The target is a peptidase S24/S26A/S26B/S26C domain-containing protein from Bacteroidaceae.

Target sequence: MLRIFSLHLWPEVSQHERMNKKIIPNEILFSEIRKIIASGKEAVFRVKGRSMLPFLKGDCDCVRLGPPTDIQVGDILLFESTPGHFILHRLVAIEGEIFVFMGDGNCYGREKCQRSHIIGKVNAVIRENGKEVDCNSASERWKARIWRWLLPVRRYLLAIRRRLYE

Starting nanobody, numbered sequentially: QVQLVESGGGLVQPGGSLRLSCAASGFTLSGIYMGWYRQAPGKQRELVARFGGGGGTNYADSVKGRFTISGDNAKNTVYLQMNSLKPEDTAVYYCNALTYSAPFIGILESYWGQGTQVTVSS

Modelled complex:
């Protein structure tokens, strides 16, 4: 069976993707993200770093970031930790008015911020192959919860992983 | 203003076909991805089909070989041809557009249509 198929709805998309490799100051990037989120819309962008492994692969995955509503422990949030410093980590505790974060790939260290410094909430991960993972699904919430329960042994699990992939 | 209007939904028997249309307005043809998502009652919204960078397409595994996404740049319209429909394809189908928020910035802004109901039942 032959399918007639248009592969290029908007031909300039690939050109813009190649231009995304240019170095853009963080202040500009996060100012645009704030504008999109403040309008009630979702922003999609590529994540960087290794601090959210195994759940987010830096330089490979994109996130669909929405307004930070209905925040729960276990959510992945974008926040400003100190002026000009933006972090995308998992919410691990709420202590009164203080939100406490940790990267999934970190074994120690926490970040704290007030609600007003939270910019957005990750609703989905878009993998490099185009598949989309719903972060609010029961299965994804369970995986994240299990990973948090494994924190006491996480350093050993990550060390074993690193040795297997050296 | 960016607007997405879906049409073409309806009631169809198992094994039947429907063609969904999404007319887009309020943006240029460049720098945009178009796709279809669906949401069944009590379930999360899921990707059905999307144009990707470099002109590639992505389909959910459950629809590969049965659904085809296509577009008509002259009409600013994207289509979803749905063949061999099954009862599990019953959902509200949403058109989604991703457009660059500003030149040379690697951030896409997401826009949604209002949805069109597709019901597959004998």
């Amino acid at each position: 069976m032959l399918r007639i198929f248009s592969l290029h709805l908007w031909p300039e998309v690939s050109q813009h993707e190649r231009m995304n490799k240019k170095i853009i100051p963080n202040e500009i990037l996060f100012s645009e993200i704030r504008k999109i989120i403040a309008s009630g819309k979702e922003a999609v962008f590529r994540v960087k770093g290794r601090s959210m492994l195994p759940f987010l692969k830096g330089d490979c995955d994109c996130v669909r970031l929405g307004p930070p509503t209905d925040i729960q422990v276990g959510d992945i949030l974008l926040f400003e930790s100190t002026p000009g410093h933006f972090i995308l980590h998992r919410l691990v505790a709420i202590e009164g008015e203080i939100f406490v974060f940790m990267g999934d790939g970190n074994c120690y260290g926490r970040e704290k911020c007030q609600r007003s410094h939270i910019i957005g909430k990750v609703n989905a991960v878009i993998r490099e192959n185009g598949k989309e993972v719903d972060c609010n699904s029961a299965s994804e919430r369970w995986k994240a919860r299990i990973w948090r329960w494994l924190l006491p042994v996480r350093r050993y699990l990550l060390a074993i992983r690193r040795r297997l992939y050296e | 203003q960016v607007q997405l209007v879906e049409s073409g939904g309806g009631l169809v028997q198992p094994g039947g076909s429907l063609r969904l249309s999404c007319a887009a307005s309020g943006f240029t043809l460049s720098g945009i991805y178009m796709g279809w998502y669906r949401q069944a009652p009590g379930k999360q919204r899921e990707l059905v089909a999307r144009f990707g960078g470099g002109g590639g397409t992505n389909y959910a595994d459950s629809v590969k070989g049965r659904f085809t996404i296509s577009g008509d740049n002259a009409k600013n319209t994207v289509y979803l041809q749905m063949n061999s429909l099954k009862p599990e394809d019953t959902a509200v189908y949403y058109c989604n557009a991703l457009t660059y928020s500003a030149p040379f910035i690697g951030i896409l802004e997401s826009y949604w249509g209002q949805g069109t109901q597709v019901t597959v039942s004998s």

All structures and binding effects described here are computed, and experiments would be needed to confirm them.

## Step 1: S110Q

The CDR3 mutation S110Q is predicted to be severely damaging. Binder S110 pairs its backbone with target E42, rests against that residue and hydrogen-bonds to target R64. The variant cannot be placed reliably, suggesting that glutamine is too long for this closely paired site.

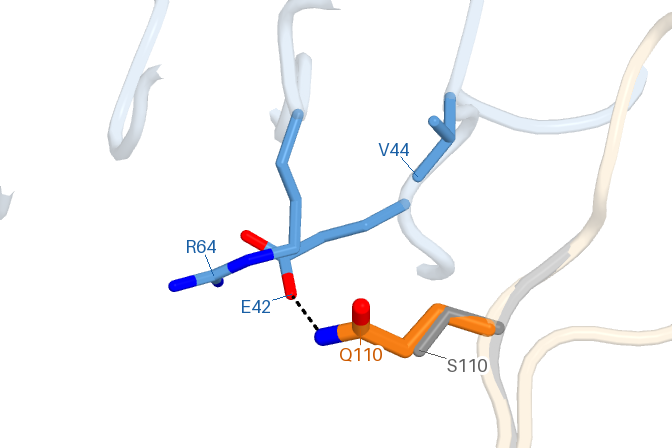
S110Q is shown with target E42, V44 and R64, with the old side chain gray, the new one orange and target residues blue. In every panel, a dashed line is a polar contact in that particular model; the text goes by what most predictions agree on, which may be fewer bonds.

## Step 2: T28Q/I107R

With T28Q/I107R, the nanobody is predicted to bind far worse than the starting design. Binder T28 in CDR1 has no stable contact, whereas I107 in CDR3 lies against target helix residues L29, E32 and I33. No dependable binding mode emerges. Placing a charge on this largely nonpolar patch is the likelier cause, although neither mutation is tested alone.

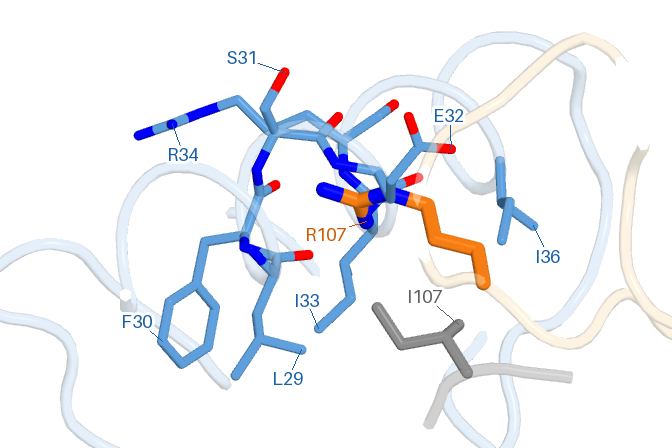
I107R is overlaid on the earlier pose beside target L29, E32, I33 and neighboring residues.

## Step 3: L98P/E109D

The CDR3 pair L98P/E109D is predicted to be highly damaging. Binder L98 grazes target V44 and R64, while binder E109 lies against target I36 and forms a salt bridge with K41. The variant's position is uncertain. Proline may distort the backbone, the shorter aspartate may reach the lysine poorly, or both.

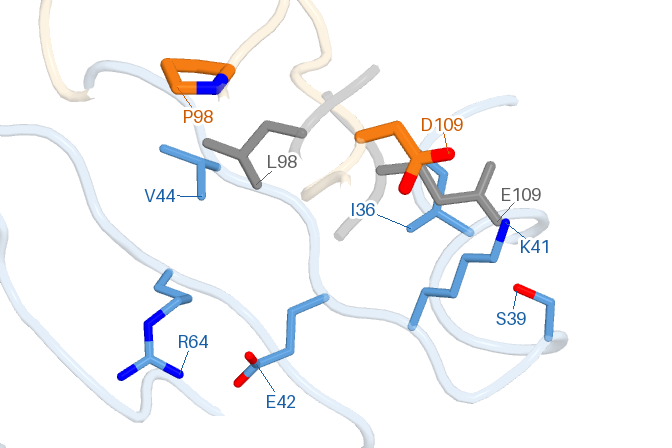
L98P/E109D is shown with target I36, S39, K41, E42, V44 and R64.

## Step 4: L98Y

On its own, L98Y is predicted to bind much worse. The leucine's light contact with target V44 and R64 gives way to a complex that cannot be modelled reliably. Light contact need not mean spare room, and an aromatic ring may crowd this site.

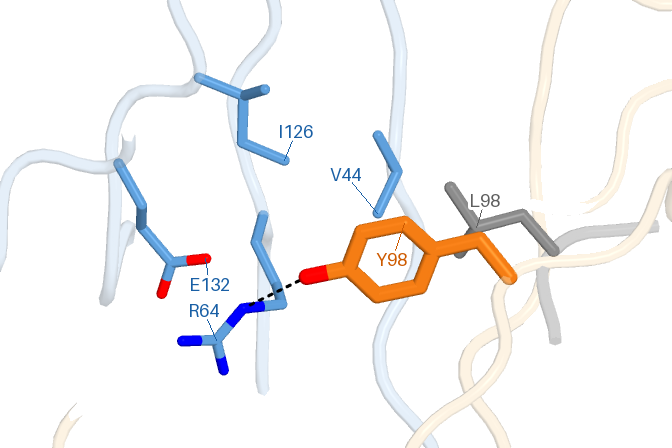
L98Y is shown with target V44, R64, I126 and E132.

## Step 5: T28Y/I32V

In CDR1, T28Y/I32V is predicted to be tolerated, without a gain, so the starting sequence remains the working design. Binder position 28 has no lasting contact before or after, and shortening I32 removes only glancing contacts with target W10 and V13. The pose shifts and binder Q44 loses its packing against target D134, with little net effect.

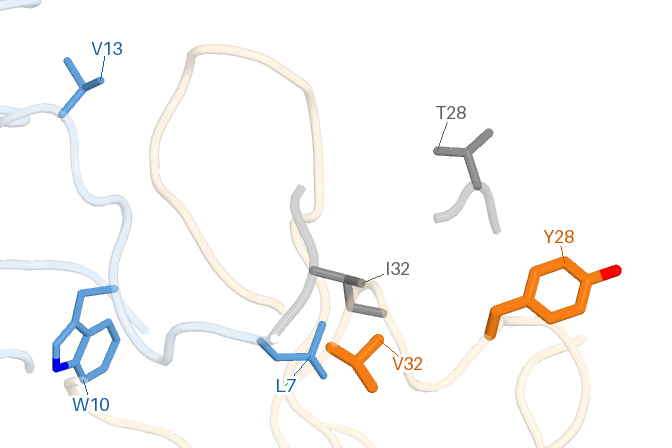
T28Y/I32V is shown with target L7, W10 and V13.

## Step 6: Y33D

The CDR1 variant Y33D is predicted to bind far worse. The tyrosine lies against target V13 and E17 and hydrogen-bonds to the latter, whereas aspartate meets target L9 in a shifted pose. Binder R50 also loses its hydrogen bond to target G130 and its salt bridge with E132. A small charged group probably suits the nonpolar surface around target L9 poorly.

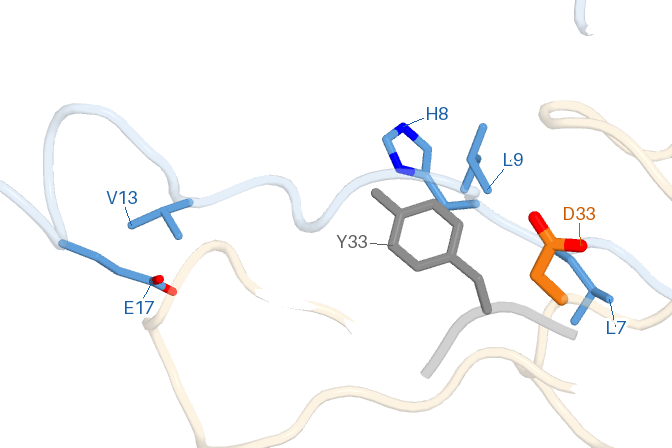
Y33D is shown with target L7, H8, L9, V13 and E17.

## Step 7: L29K/Y33L

L29K/Y33L, also in CDR1, is predicted to be neutral and is not retained. Binder position 29 trades packing against target W10 for a faint contact with L2, while binder L33 settles against target L7 and L9. Binder R50 loses the same bonds as in step 6, so their loss alone is unlikely to explain that result. Despite the accompanying mutation, the comparison suggests that nonpolar bulk matters at position 33.

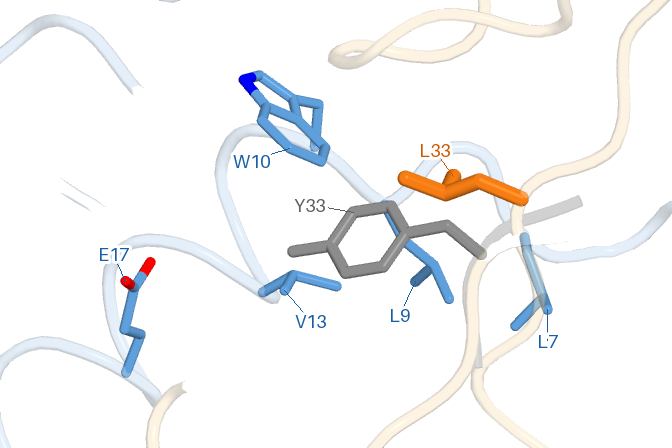
Y33L is shown with target L7, L9, W10, V13 and E17.

## Step 8: L29I/N58Y

The L29I/N58Y variant is predicted to bind about as well as the working design, which stays unchanged. In CDR2, tyrosine extends the contact of position 58 from target G130 to include K131, while binder position 29 loses its contact with target W10. The pose shifts, and the mutations could be individually neutral or could offset each other.

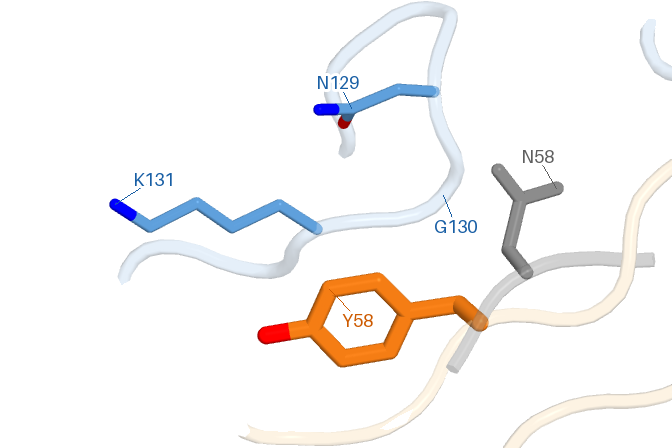
N58Y from the double mutant is shown with target N129, G130 and K131.

## Step 9: N58Y

N58Y alone is predicted to be advantageous and enters the working design. The ring again spans target G130 and K131, plausibly offering this loop a broader surface than asparagine does. As the pose adjusts, binder Y33 moves from target V13 to L9, and binder L47 and F51 reach target E132 and F5, respectively. The gain comes despite losing the salt bridge between binder D61 and target K131, and implies that L29I masked it in step 8.

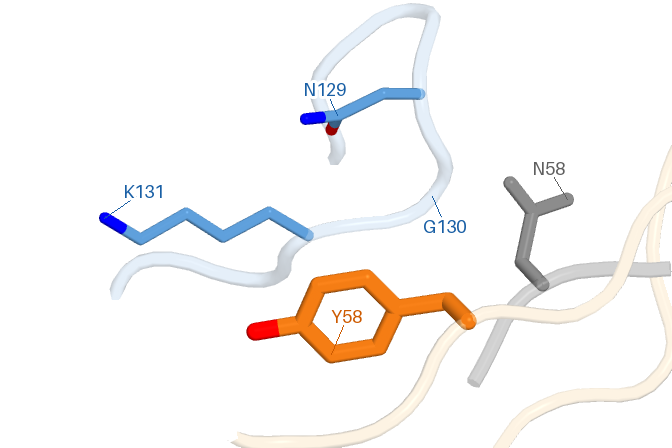
N58Y alone is shown with target N129, G130 and K131.

## Step 10: T99V/Y100N

Adding T99V/Y100N in CDR3 gives a variant that is predicted to bind better, and both mutations are carried forward. Binder position 99 has no persistent contact in either form, and Y100N gives up the tyrosine's current contact with target P11. The contacts do not explain the gain, and neither mutation can be credited separately.

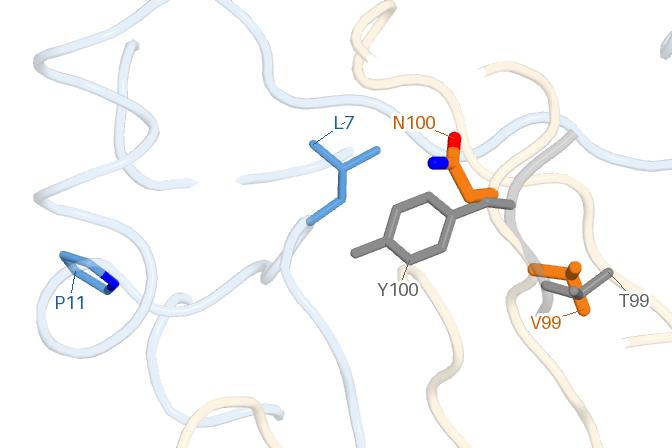
T99V/Y100N is shown with target L7 and P11.

## Step 11: F104L/I105P

Against the new working design, the CDR3 pair F104L/I105P is predicted to be damaging. Binder F104 only skims target L7, K22 and I24, whereas leucine engages target I28, L29 and E32. However, position 105 loses its contact with target L29, and in the shifted pose binder Y33 and Y37 lose hydrogen bonds to target L9 and R64, respectively. The pair may reshape the loop at a cost exceeding the local gain.

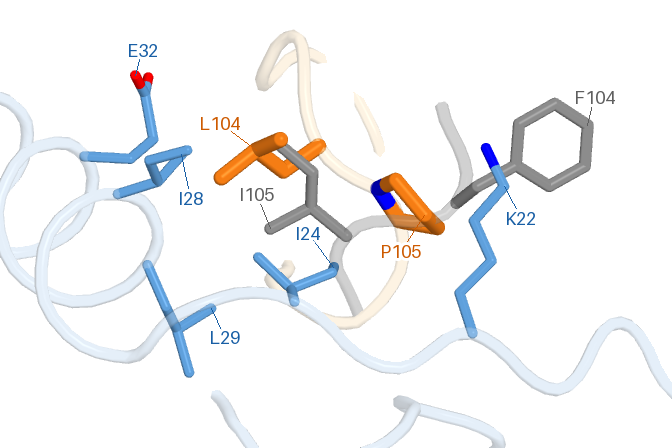
F104L/I105P is shown with target K22, I24, I28, L29 and E32, with the old binder overlaid on the new pose.

## Step 12: L108Y

L108Y in CDR3 is predicted to be tolerated but is not adopted. The leucine's packing against target L9 and V44 disappears, yet the backbone hydrogen bond with V44 survives, and binder I107 gains contact with target F45. Backbone pairing may matter more here than side-chain identity.

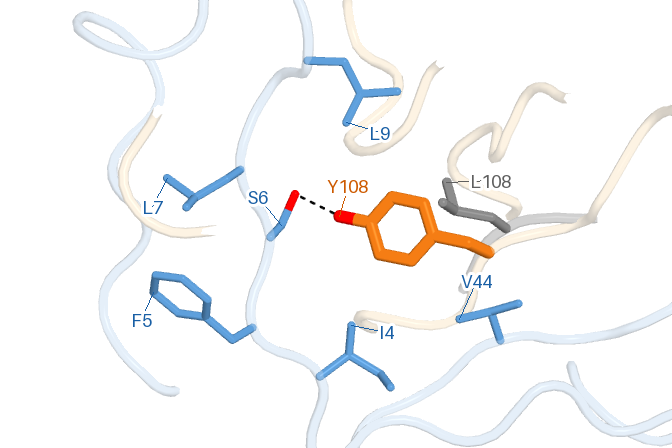
L108Y is shown with target I4, F5, S6, L7, L9 and V44.

## Step 13: G56S

Predicted binding is essentially unchanged by G56S in CDR2, so glycine stays. Neither residue consistently touches the target, which probably leaves room for a small side chain. A new contact between binder L29 and target F5 brings no evident benefit.

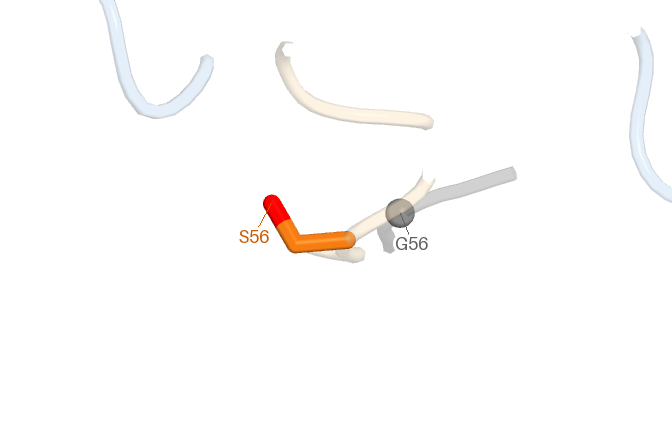
G56S is shown with no target residue near enough to draw.

## Step 14: S110Q

Repeated in the current working design, S110Q is again predicted to be severely damaging. Glutamine hydrogen-bonds to target E42 but loses the serine's backbone pairing with it and the bond to target R64. The binder shifts, and its Y33 and Y37 lose hydrogen bonds to target L9 and R64, respectively. This supports the inference that a longer side chain disrupts close pairing with the target strand.

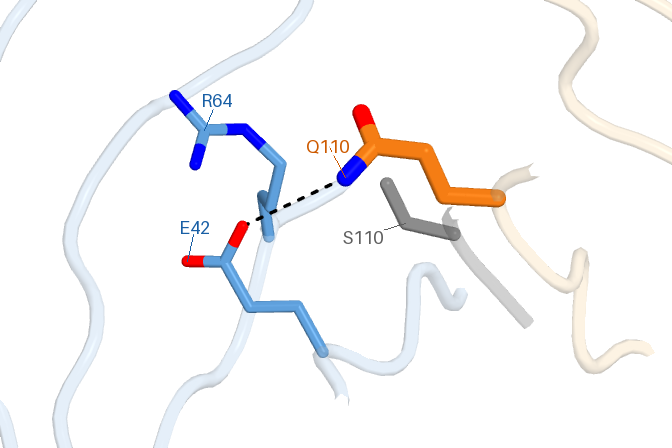
S110Q is shown with target E42 and R64.

## Step 15: A102N

The CDR3 variant A102N is predicted to bind worse and is discarded. Alanine brushes target E32, whereas asparagine makes no stable contact. Neighboring binder S101 loses its packing and hydrogen bond with target E32, and binder N96 loses its bond to target R64. The larger, polar side chain may alter the loop's conformation.

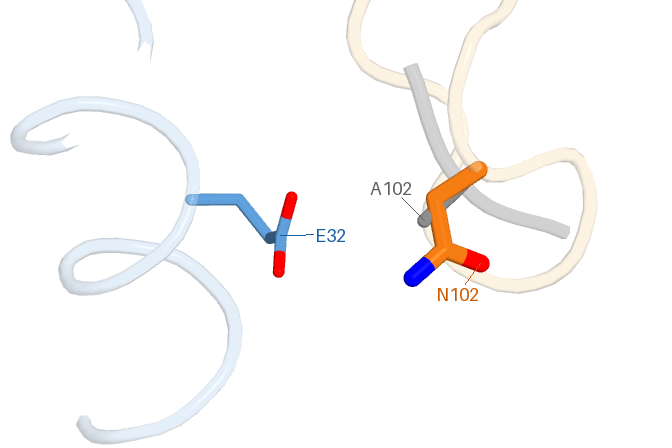
A102N is shown with target E32.

## Final design and target preferences

The best design overall carries N58Y/T99V/Y100N and is predicted to bind far better than the start, with moderate confidence in the modelled interface.

Final sequence: QVQLVESGGGLVQPGGSLRLSCAASGFTLSGIYMGWYRQAPGKQRELVARFGGGGGTYYADSVKGRFTISGDNAKNTVYLQMNSLKPEDTAVYYCNALVNSAPFIGILESYWGQGTQVTVSS

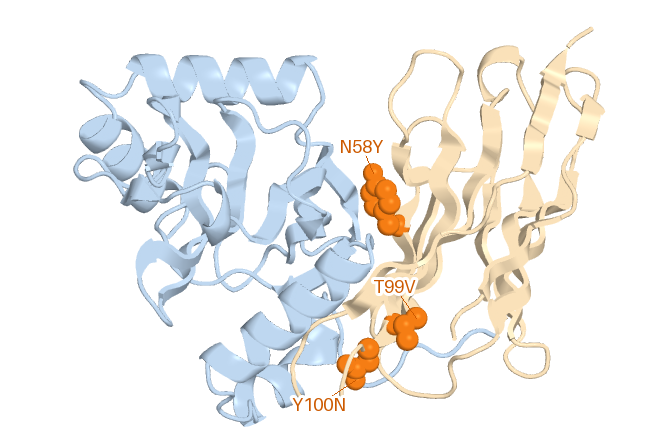
The final complex is shown with the target pale blue, the binder pale orange and the mutated side chains as orange spheres.

The predictions favor a CDR3 whose backbone pairs with target V44 and E42 through binder positions 108 and 110. Position 108 accepts leucine or tyrosine, whereas 110 favors the small serine. Nearby, nonpolar binder I105 and I107 cover the target helix around L29, binder L98 fits against target V44, and binder E109 pairs with target K41.

Outside CDR3, the models favor nonpolar bulk at binder position 33, near target L9, and tyrosine at 58, against target G130 and K131. Binder Y37 and R50 supply polar contacts to target E132, although neither is mutated here. The binder pair V99/N100 is favored without steady target contact.

The predictions argue against lengthening binder residue 110 to glutamine, placing tyrosine at 98, introducing aspartate at 33 or enlarging 102 to asparagine. They also disfavor arginine at 107, aspartate at 109 and proline at 98 or 105, although that evidence comes only from paired mutations.